Engineer: The binder covers an exposed strand and the neighbouring loops of a DUF3224 domain-containing protein from Actinomycetes, a surface that mixes aromatic, acidic and small polar side chains.

The target sequence is MTTHATGTFAFANWDESTVGEAGDGLKLARATVTNSFSGTLEAERTTCEYAITYFTDKTGVCAGYELVTGTLGGRTGSFVFVQHGAFGEDGKIHCSLEVVPGSGTGELAGLTGKGGFVAMTGQSTTPYSFEYDLG

The starting minibinder, 84 residues long, is SLLEELRAFLEEPGEVEADSPEEALRLAEALEELARELSGEASENLRAAAERVRRGAREGKSFRVEFYPTEDGQVVVVDIVELR

In silico complex, binder last:
């Protein structure tokens, strides 16, 4: 049985570095960011890292991992999200979230789940949703 | 001045681009100066940003730095994007 999780998260301390460049705007970057989640998932100051491919200065894709420690649906533990995202000139970032199987600890042992979010550039908070299962 | 511009970002979101290492060094100095006027987490965030920008400038990098003050004005979130 899966359970629906919803809420918002806020980001802090985005720090992005260029890893490499090719001509015509193609760029590989990496970034770190700290998120704080509210709602069904409650977690402070997560650790999140992205690899980013820019096709232009405004379009690209990303993939990342986020280590979350906190409370999900009243259960306490840690787990990792794997994420894949895409962004375009409309200022929206569409990102999937999936719990890395086997990453759950504590009361979250055996956690699986999938969902996502759509972020807007220039906004510090973002709604999220995912479905999760504890076995 | 750059310092005056940065002070405004304590109240409203904004950004500054430093398109050369020399501009980045001046930005780092202004961030340090603003941090000295503040305390707590806001001061710490500005000092960390200044060190990051200064380090990149020594490597010849340029930057966009973005500012997101909290609603109560007690903290400013500083995002750093290395451009080239």
């Amino acid at each position: 049985m899966t359970t629906h999780a919803t809420g918002t998260f806020a980001f802090a301390n985005w720090d992005e570095s260029t890893v490499g460049e090719a001509g015509d705007g193609l760029k590989l970057a990496r970034a770190t960011v700290t998120n704080s989640f509210s709602g069904t998932l409650e977690a402070e100051r997560t650790t999140c890292e992205y690899a980013i491919t820019y096709f232009t200065d405004k379009t690209g894709v990303c993939a990342g991992y986020e280590l979350v420690t906190g409370t999900l649906g009243g259960r306490t533990g840690s787990f990792v999200f794997v994420q894949h995202g895409a962004f375009g000139e409309d200022g929206k970032i569409h990102c999937s979230l999936e719990v890395v199987p086997g990453s759950g600890t504590g009361e979250l042992a055996g956690l699986t789940g999938k969902g996502g979010f759509v972020a807007m550039t220039g906004q510090s908070t973002t709604p999220y949703s995912f479905e999760y299962d504890l076995g | 001045s750059l310092l005056e511009e940065l002070r405004a970002f304590l109240e409203e979101p904004g950004e500054v681009e430093a398109d050369s290492p020399e501009e980045a060094l001046r930005l780092a100095e202004a961030l340090e100066e603003l941090a000295r006027e503040l305390s707590g987490e806001a001061s710490e965030n500005l000092r960390a940003a200044a060190e990051r920008v200064r380090r990149g400038a020594r490597e010849g990098k340029s930057f966009r730095v973005e500012f997101y003050p909290t609603e109560d004005g007690q903290v400013v979130v500083v995002d750093i994007v290395e451009l080239r």

Analyst: All structures and outcomes here are model predictions, so experiments might show different effects on binding. Each variant is built on the best design so far, the reference, and compared with it. The start has no reliably predicted position on the target.

Engineer: How does Ala24Met/Tyr68Phe/Glu82Tyr fare?

Analyst: It comes out behind in the prediction. The substitutions lie in the binder's second helix, second strand and third strand, respectively. Neither design is placed with confidence, so contacts cannot explain the result.

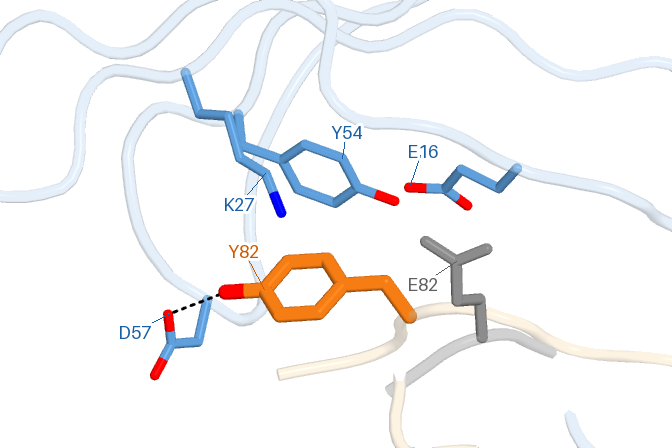
Glu82Tyr is shown near target Glu16, Lys27, Tyr54 and Asp57, with the old binder overlaid on the new pose, the old side chain gray, the new one orange and target residues blue. In every panel, a dashed line is a polar contact in that particular model; the text counts only contacts that most of the models share.

Engineer: What about Val77Tyr/Glu82Thr, both in the third strand?

Analyst: The pair is predicted to diminish binding. It adds an aromatic ring and removes a negative charge, but the interface remains undefined.

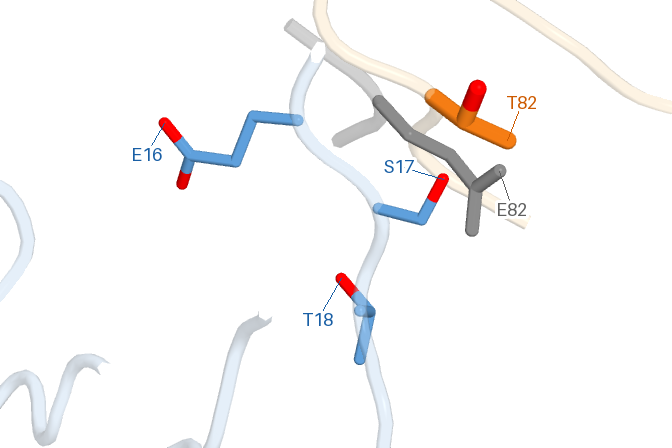
Glu82Thr appears beside target Glu16, Ser17 and Thr18.

Engineer: And Arg52Glu/Glu82Gln?

Analyst: This variant is predicted to bind more weakly. It reverses a charge in the third helix and neutralizes one in the third strand, with no dependable pose to show which matters.

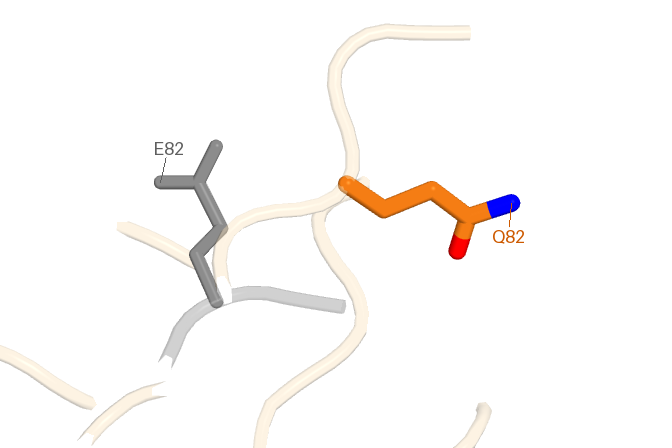
Glu82Gln is shown with the old binder overlaid on the new pose and no target residue close enough to draw.

Engineer: What does Arg52Ser/Glu82Ser/Arg84Lys do?

Analyst: It is predicted to be damaging. Two long charged side chains become small and polar, while the binder's terminal residue stays positive. Placement is again too uncertain to suggest why.

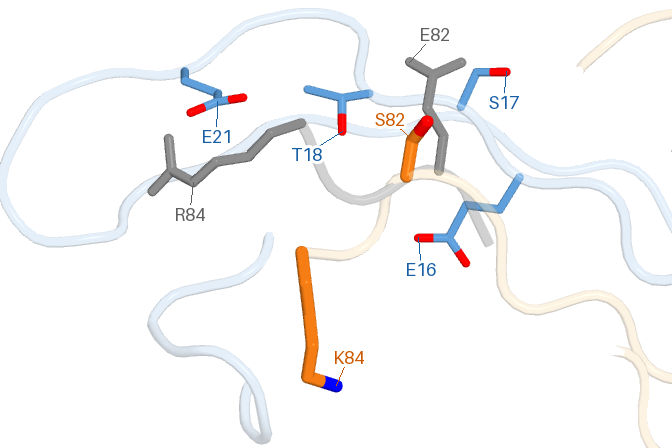
Glu82Ser/Arg84Lys is drawn with target Glu16, Ser17, Thr18 and Glu21.

Engineer: How about Glu82Gln/Arg84Gly?

Analyst: It also comes out behind in the prediction, so the start remains the reference. The chain's end loses two charged side chains and probably gains flexibility, but there are no trustworthy contacts to interpret.

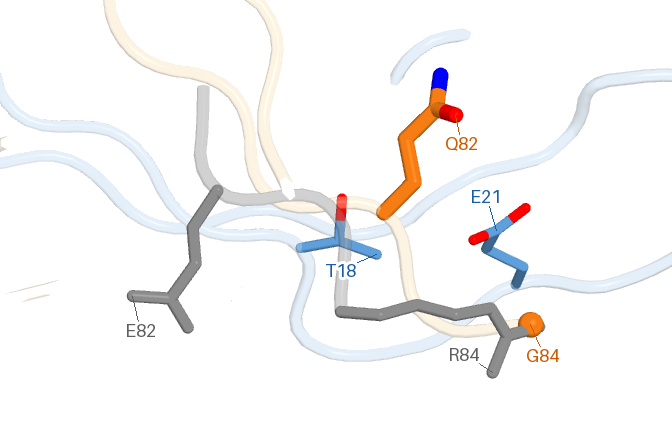
Glu82Gln/Arg84Gly appears near target Thr18 and Glu21, with the old binder overlaid on the new pose.

Engineer: What happens with Ser39Asp/Val81Arg/Arg84Asn?

Analyst: It is predicted to boost binding, and all three substitutions carry forward. The binder now has a well-defined pose. Its Arg81, in the third strand, lies against target Trp14 and Glu16 and forms a salt bridge with that glutamate, which valine cannot do. Binder Asn84 makes a backbone hydrogen bond to target Thr18, while Asp39, in a binder loop, has no lasting contact. Arginine's reach and charge offer a plausible explanation, though its effect is not isolated.

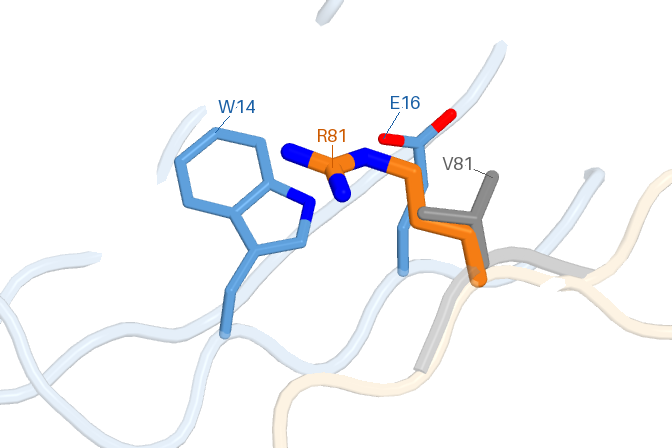
Val81Arg is shown with target Trp14 and Glu16.

Engineer: From that reference, how does Arg81Ile/Glu82Leu compare?

Analyst: It is predicted to bind far more weakly, and the pose becomes uncertain. Isoleucine cannot keep the salt bridge to target Glu16. In the reference, binder Glu82 pairs its backbone with that same residue, rests against target Ser17 and hydrogen bonds to the backbone of target Thr18. Two hydrocarbon side chains probably suit this polar stretch poorly.

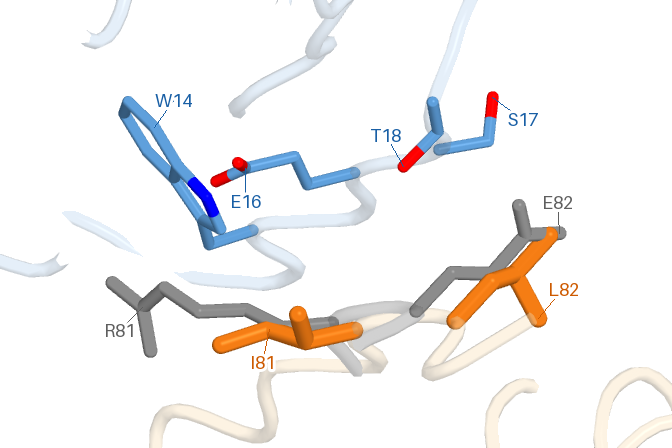
Arg81Ile/Glu82Leu is drawn beside target Trp14, Glu16, Ser17 and Thr18.

Engineer: And Val77Gly/Ile80Gln/Glu82Asp?

Analyst: That comes out far behind in the prediction, without a reliable pose. In the reference, binder Val77 contacts target Ala12, and binder Ile80 forms backbone hydrogen bonds with target Trp14 and Glu16, as neighbouring strands do in a sheet. Valine and isoleucine favor strand geometry, so replacing them may loosen this pairing. The shorter aspartate may also fail to reach target Thr18.

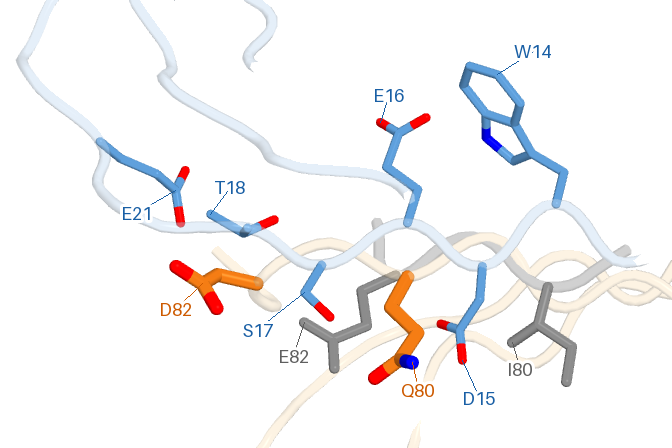
Ile80Gln/Glu82Asp is overlaid on the earlier pose, beside target Trp14 through Thr18 and Glu21.

Engineer: Where does Glu82Leu/Asn84Glu land?

Analyst: It is predicted to be severely damaging, and the binder can no longer be placed confidently. Both original residues hydrogen bond to target Thr18. Leucine has no polar side-chain group for that role, and a new glutamate may be unwelcome along an already acidic target strand.

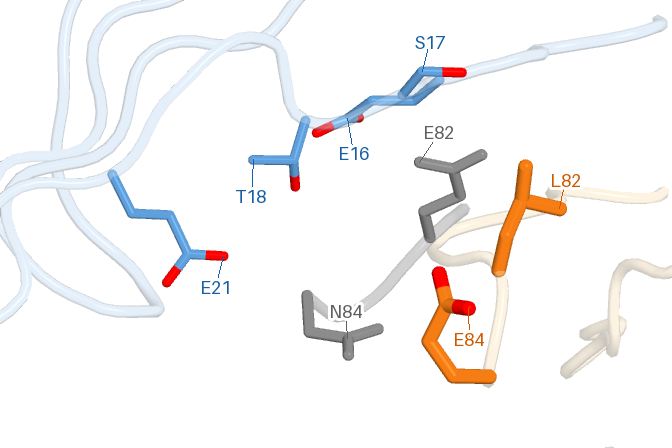
Glu82Leu/Asn84Glu appears with target Glu16, Ser17, Thr18 and Glu21.

Engineer: What about Ile80Val/Leu83Ser?

Analyst: The pair is predicted to diminish binding sharply, leaving no settled pose. The contacts don't readily explain so large an effect: valine could make the backbone bonds of binder Ile80, and Leu83, in the binder's tail, only grazes target Thr18 and Lys27.

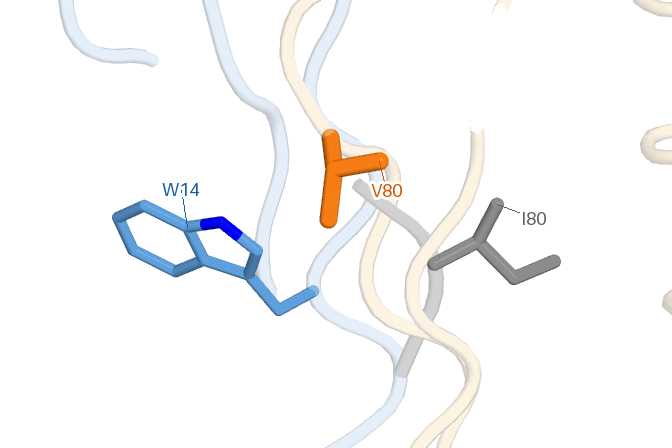
Ile80Val is overlaid on the earlier pose, near target Trp14.

Engineer: How does Arg52Gln/Arg81Gly do?

Analyst: Much weaker binding is predicted, with no clear placement. In the reference, binder Arg52 reaches from the third helix to form a salt bridge with target Asp15 and a hydrogen bond with target Ser17. Removing both arginines takes the positive partners from target Asp15 and Glu16, a likely cause, and glycine may also destabilize the binder's strand.

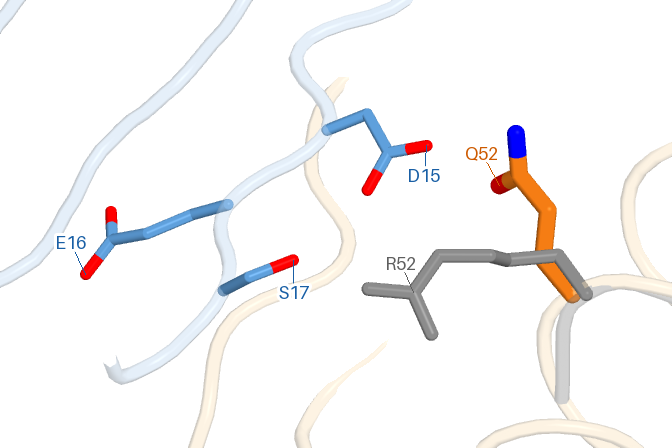
Arg52Gln is overlaid on the earlier pose, beside target Asp15, Glu16 and Ser17.

Engineer: And Glu82Asn/Leu83Gln?

Analyst: It falls far behind in the prediction, and its pose is unresolved. Asparagine is shorter than glutamate and may not preserve the contacts with target Ser17 and Thr18. Losing the neighbouring leucine could contribute too.

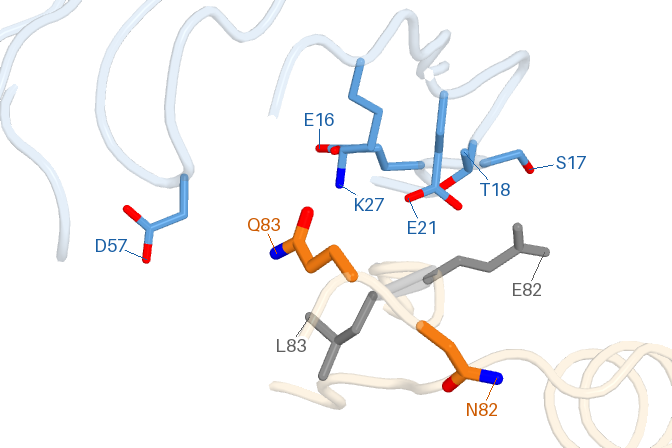
Glu82Asn/Leu83Gln is overlaid on the earlier pose, among target residues including Glu16, Ser17, Thr18 and Lys27.

Engineer: What does Asn45Gln/Asp79Leu do?

Analyst: This variant is predicted to bind far more tightly and becomes the reference. Asp79, in the binder's third strand, sits against target Phe11 and Trp14 and hydrogen bonds to the backbone of target Asn13 and Trp14. Leucine gives up those bonds but touches both aromatic residues, probably avoiding the cost of burying a negative charge beside them. Gln45, in the binder's third helix, newly brushes target Asn13 and may share the credit. Elsewhere, binder Val77 switches from target Ala12 to Phe11, and binder Arg81 loses contact with target Trp14.

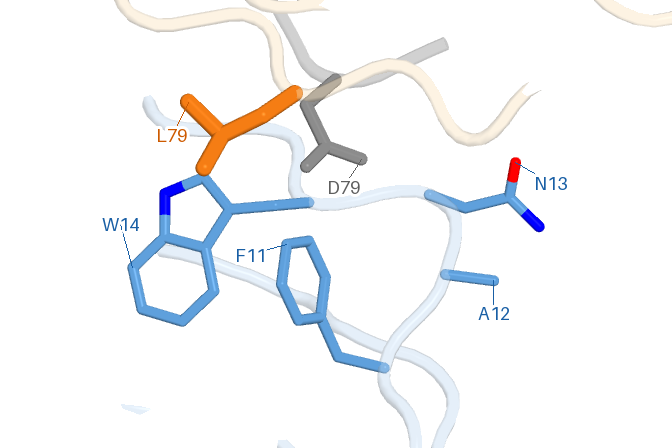
Asp79Leu is shown with target Phe11, Ala12, Asn13 and Trp14.

Engineer: How does Tyr68Phe/Leu79Ala compare with that?

Analyst: It comes out ahead in the prediction, and both substitutions are kept. Binder Phe68 retains tyrosine's contacts with target Phe11, Gly122 and Ser124 and adds target Gln123. Binder Ala79 still touches target Trp14 but no longer Phe11, and binder Arg81 meets that tryptophan again. Dropping the hydroxyl and trimming the leucine may let the surfaces fit more closely. Tyr68Phe also occurs in the unfavorable first variant, with different companions, so its own contribution is unknown.

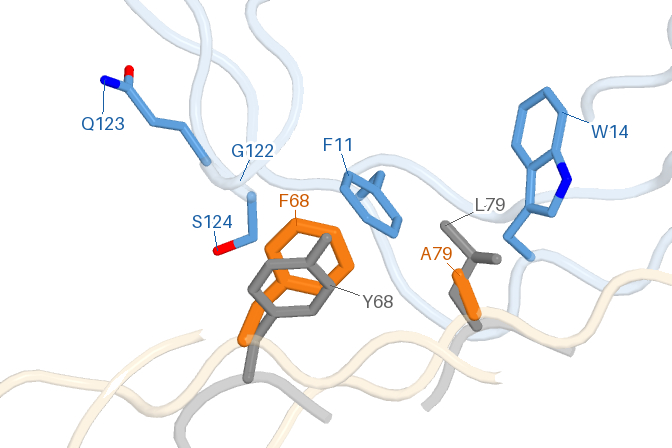
Tyr68Phe/Leu79Ala appears with target Phe11, Trp14, Gly122, Gln123 and Ser124.

Engineer: What happens with Phe63Ala/Ala79Arg/Arg81Val?

Analyst: It is predicted to be highly damaging. Binder Arg79 touches target Trp14 and takes over the salt bridge to target Glu16, while binder Val81 merely rests against that glutamate. Binder Glu82 gains a hydrogen bond to target Ser17, but it and Asn84 lose theirs to target Thr18, and binder Phe68 loses target Ser124. The arginine's location may therefore matter. Phe63, in the binder's second strand, has no persistent target contact, but shrinking it could disturb the fold.

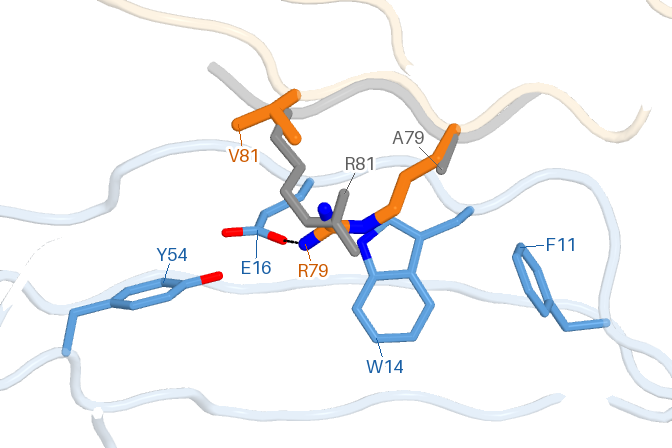
Ala79Arg/Arg81Val is drawn with target Phe11, Trp14, Glu16 and Tyr54.

Engineer: And Arg52Lys/Ile80Val/Arg81Glu?

Analyst: The prediction puts it far behind, and the pose shifts. Binder Lys52 keeps the bonds to target Asp15 and Ser17 and adds one to the backbone of target Glu16. However, binder Val80 only leans on that glutamate, and the backbone pairing passes to binder Glu81, opposite target Glu16 and Thr18. Binder Phe68 loses target Phe11, Gln123 and Ser124. New bonds from binder Glu44 to target Arg45 and from binder Gln45 to target Asn13 apparently cannot compensate. Repulsion between binder Glu81 and target Glu16 may push the strands out of register.

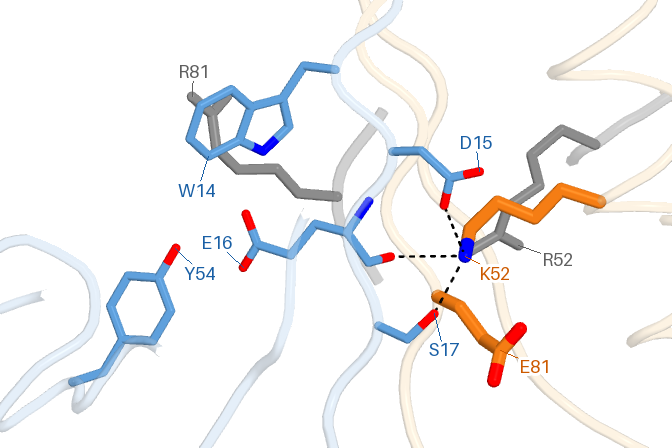
Arg52Lys/Arg81Glu is shown with target Trp14, Asp15, Glu16, Ser17 and Tyr54.

Engineer: Which design is best overall?

Analyst: The one carrying Ser39Asp/Asn45Gln/Tyr68Phe/Asp79Ala/Val81Arg/Arg84Asn relative to the start. It is predicted to bind far more tightly than the start, with a confidently modelled interface.

Its sequence is SLLEELRAFLEEPGEVEADSPEEALRLAEALEELARELDGEASEQLRAAAERVRRGAREGKSFRVEFFPTEDGQVVVVAIRELN

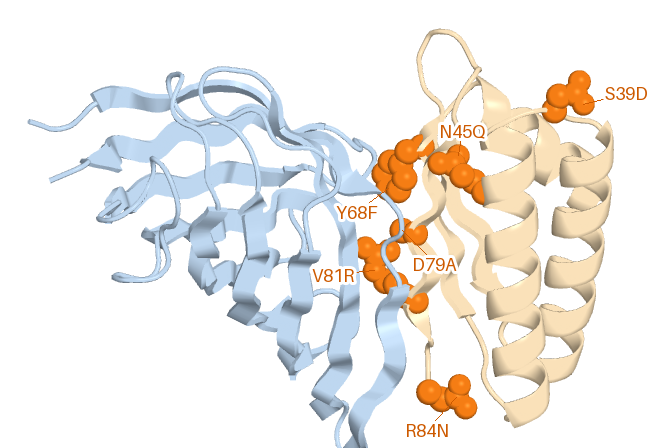
The whole final complex is shown with the target pale blue, the binder pale orange and side chains that differ from the start as orange spheres.

Engineer: So what does this target want from a binder?

Analyst: The predictions favor a binder strand that pairs with target Trp14 and Glu16 through the backbones of binder Ile80 and Glu82, with binder Glu82 and Asn84 securing target Thr18. They favor long, positive side chains facing the acids: binder Arg52 at target Asp15, and binder Arg81 at target Glu16. Around target Phe11, Trp14 and the Gly122 to Ser124 loop, they favor nonpolar binder residues, namely an aromatic Phe68, a branched Val77 and a small Ala79.

Because the substitutions come in groups, these preferences are inferences. Within that limit, the predictions argue against an acid at binder position 79 or 81, removing either interface arginine, or replacing Ile80, Glu82 or Leu83, even where the replacement looks similar.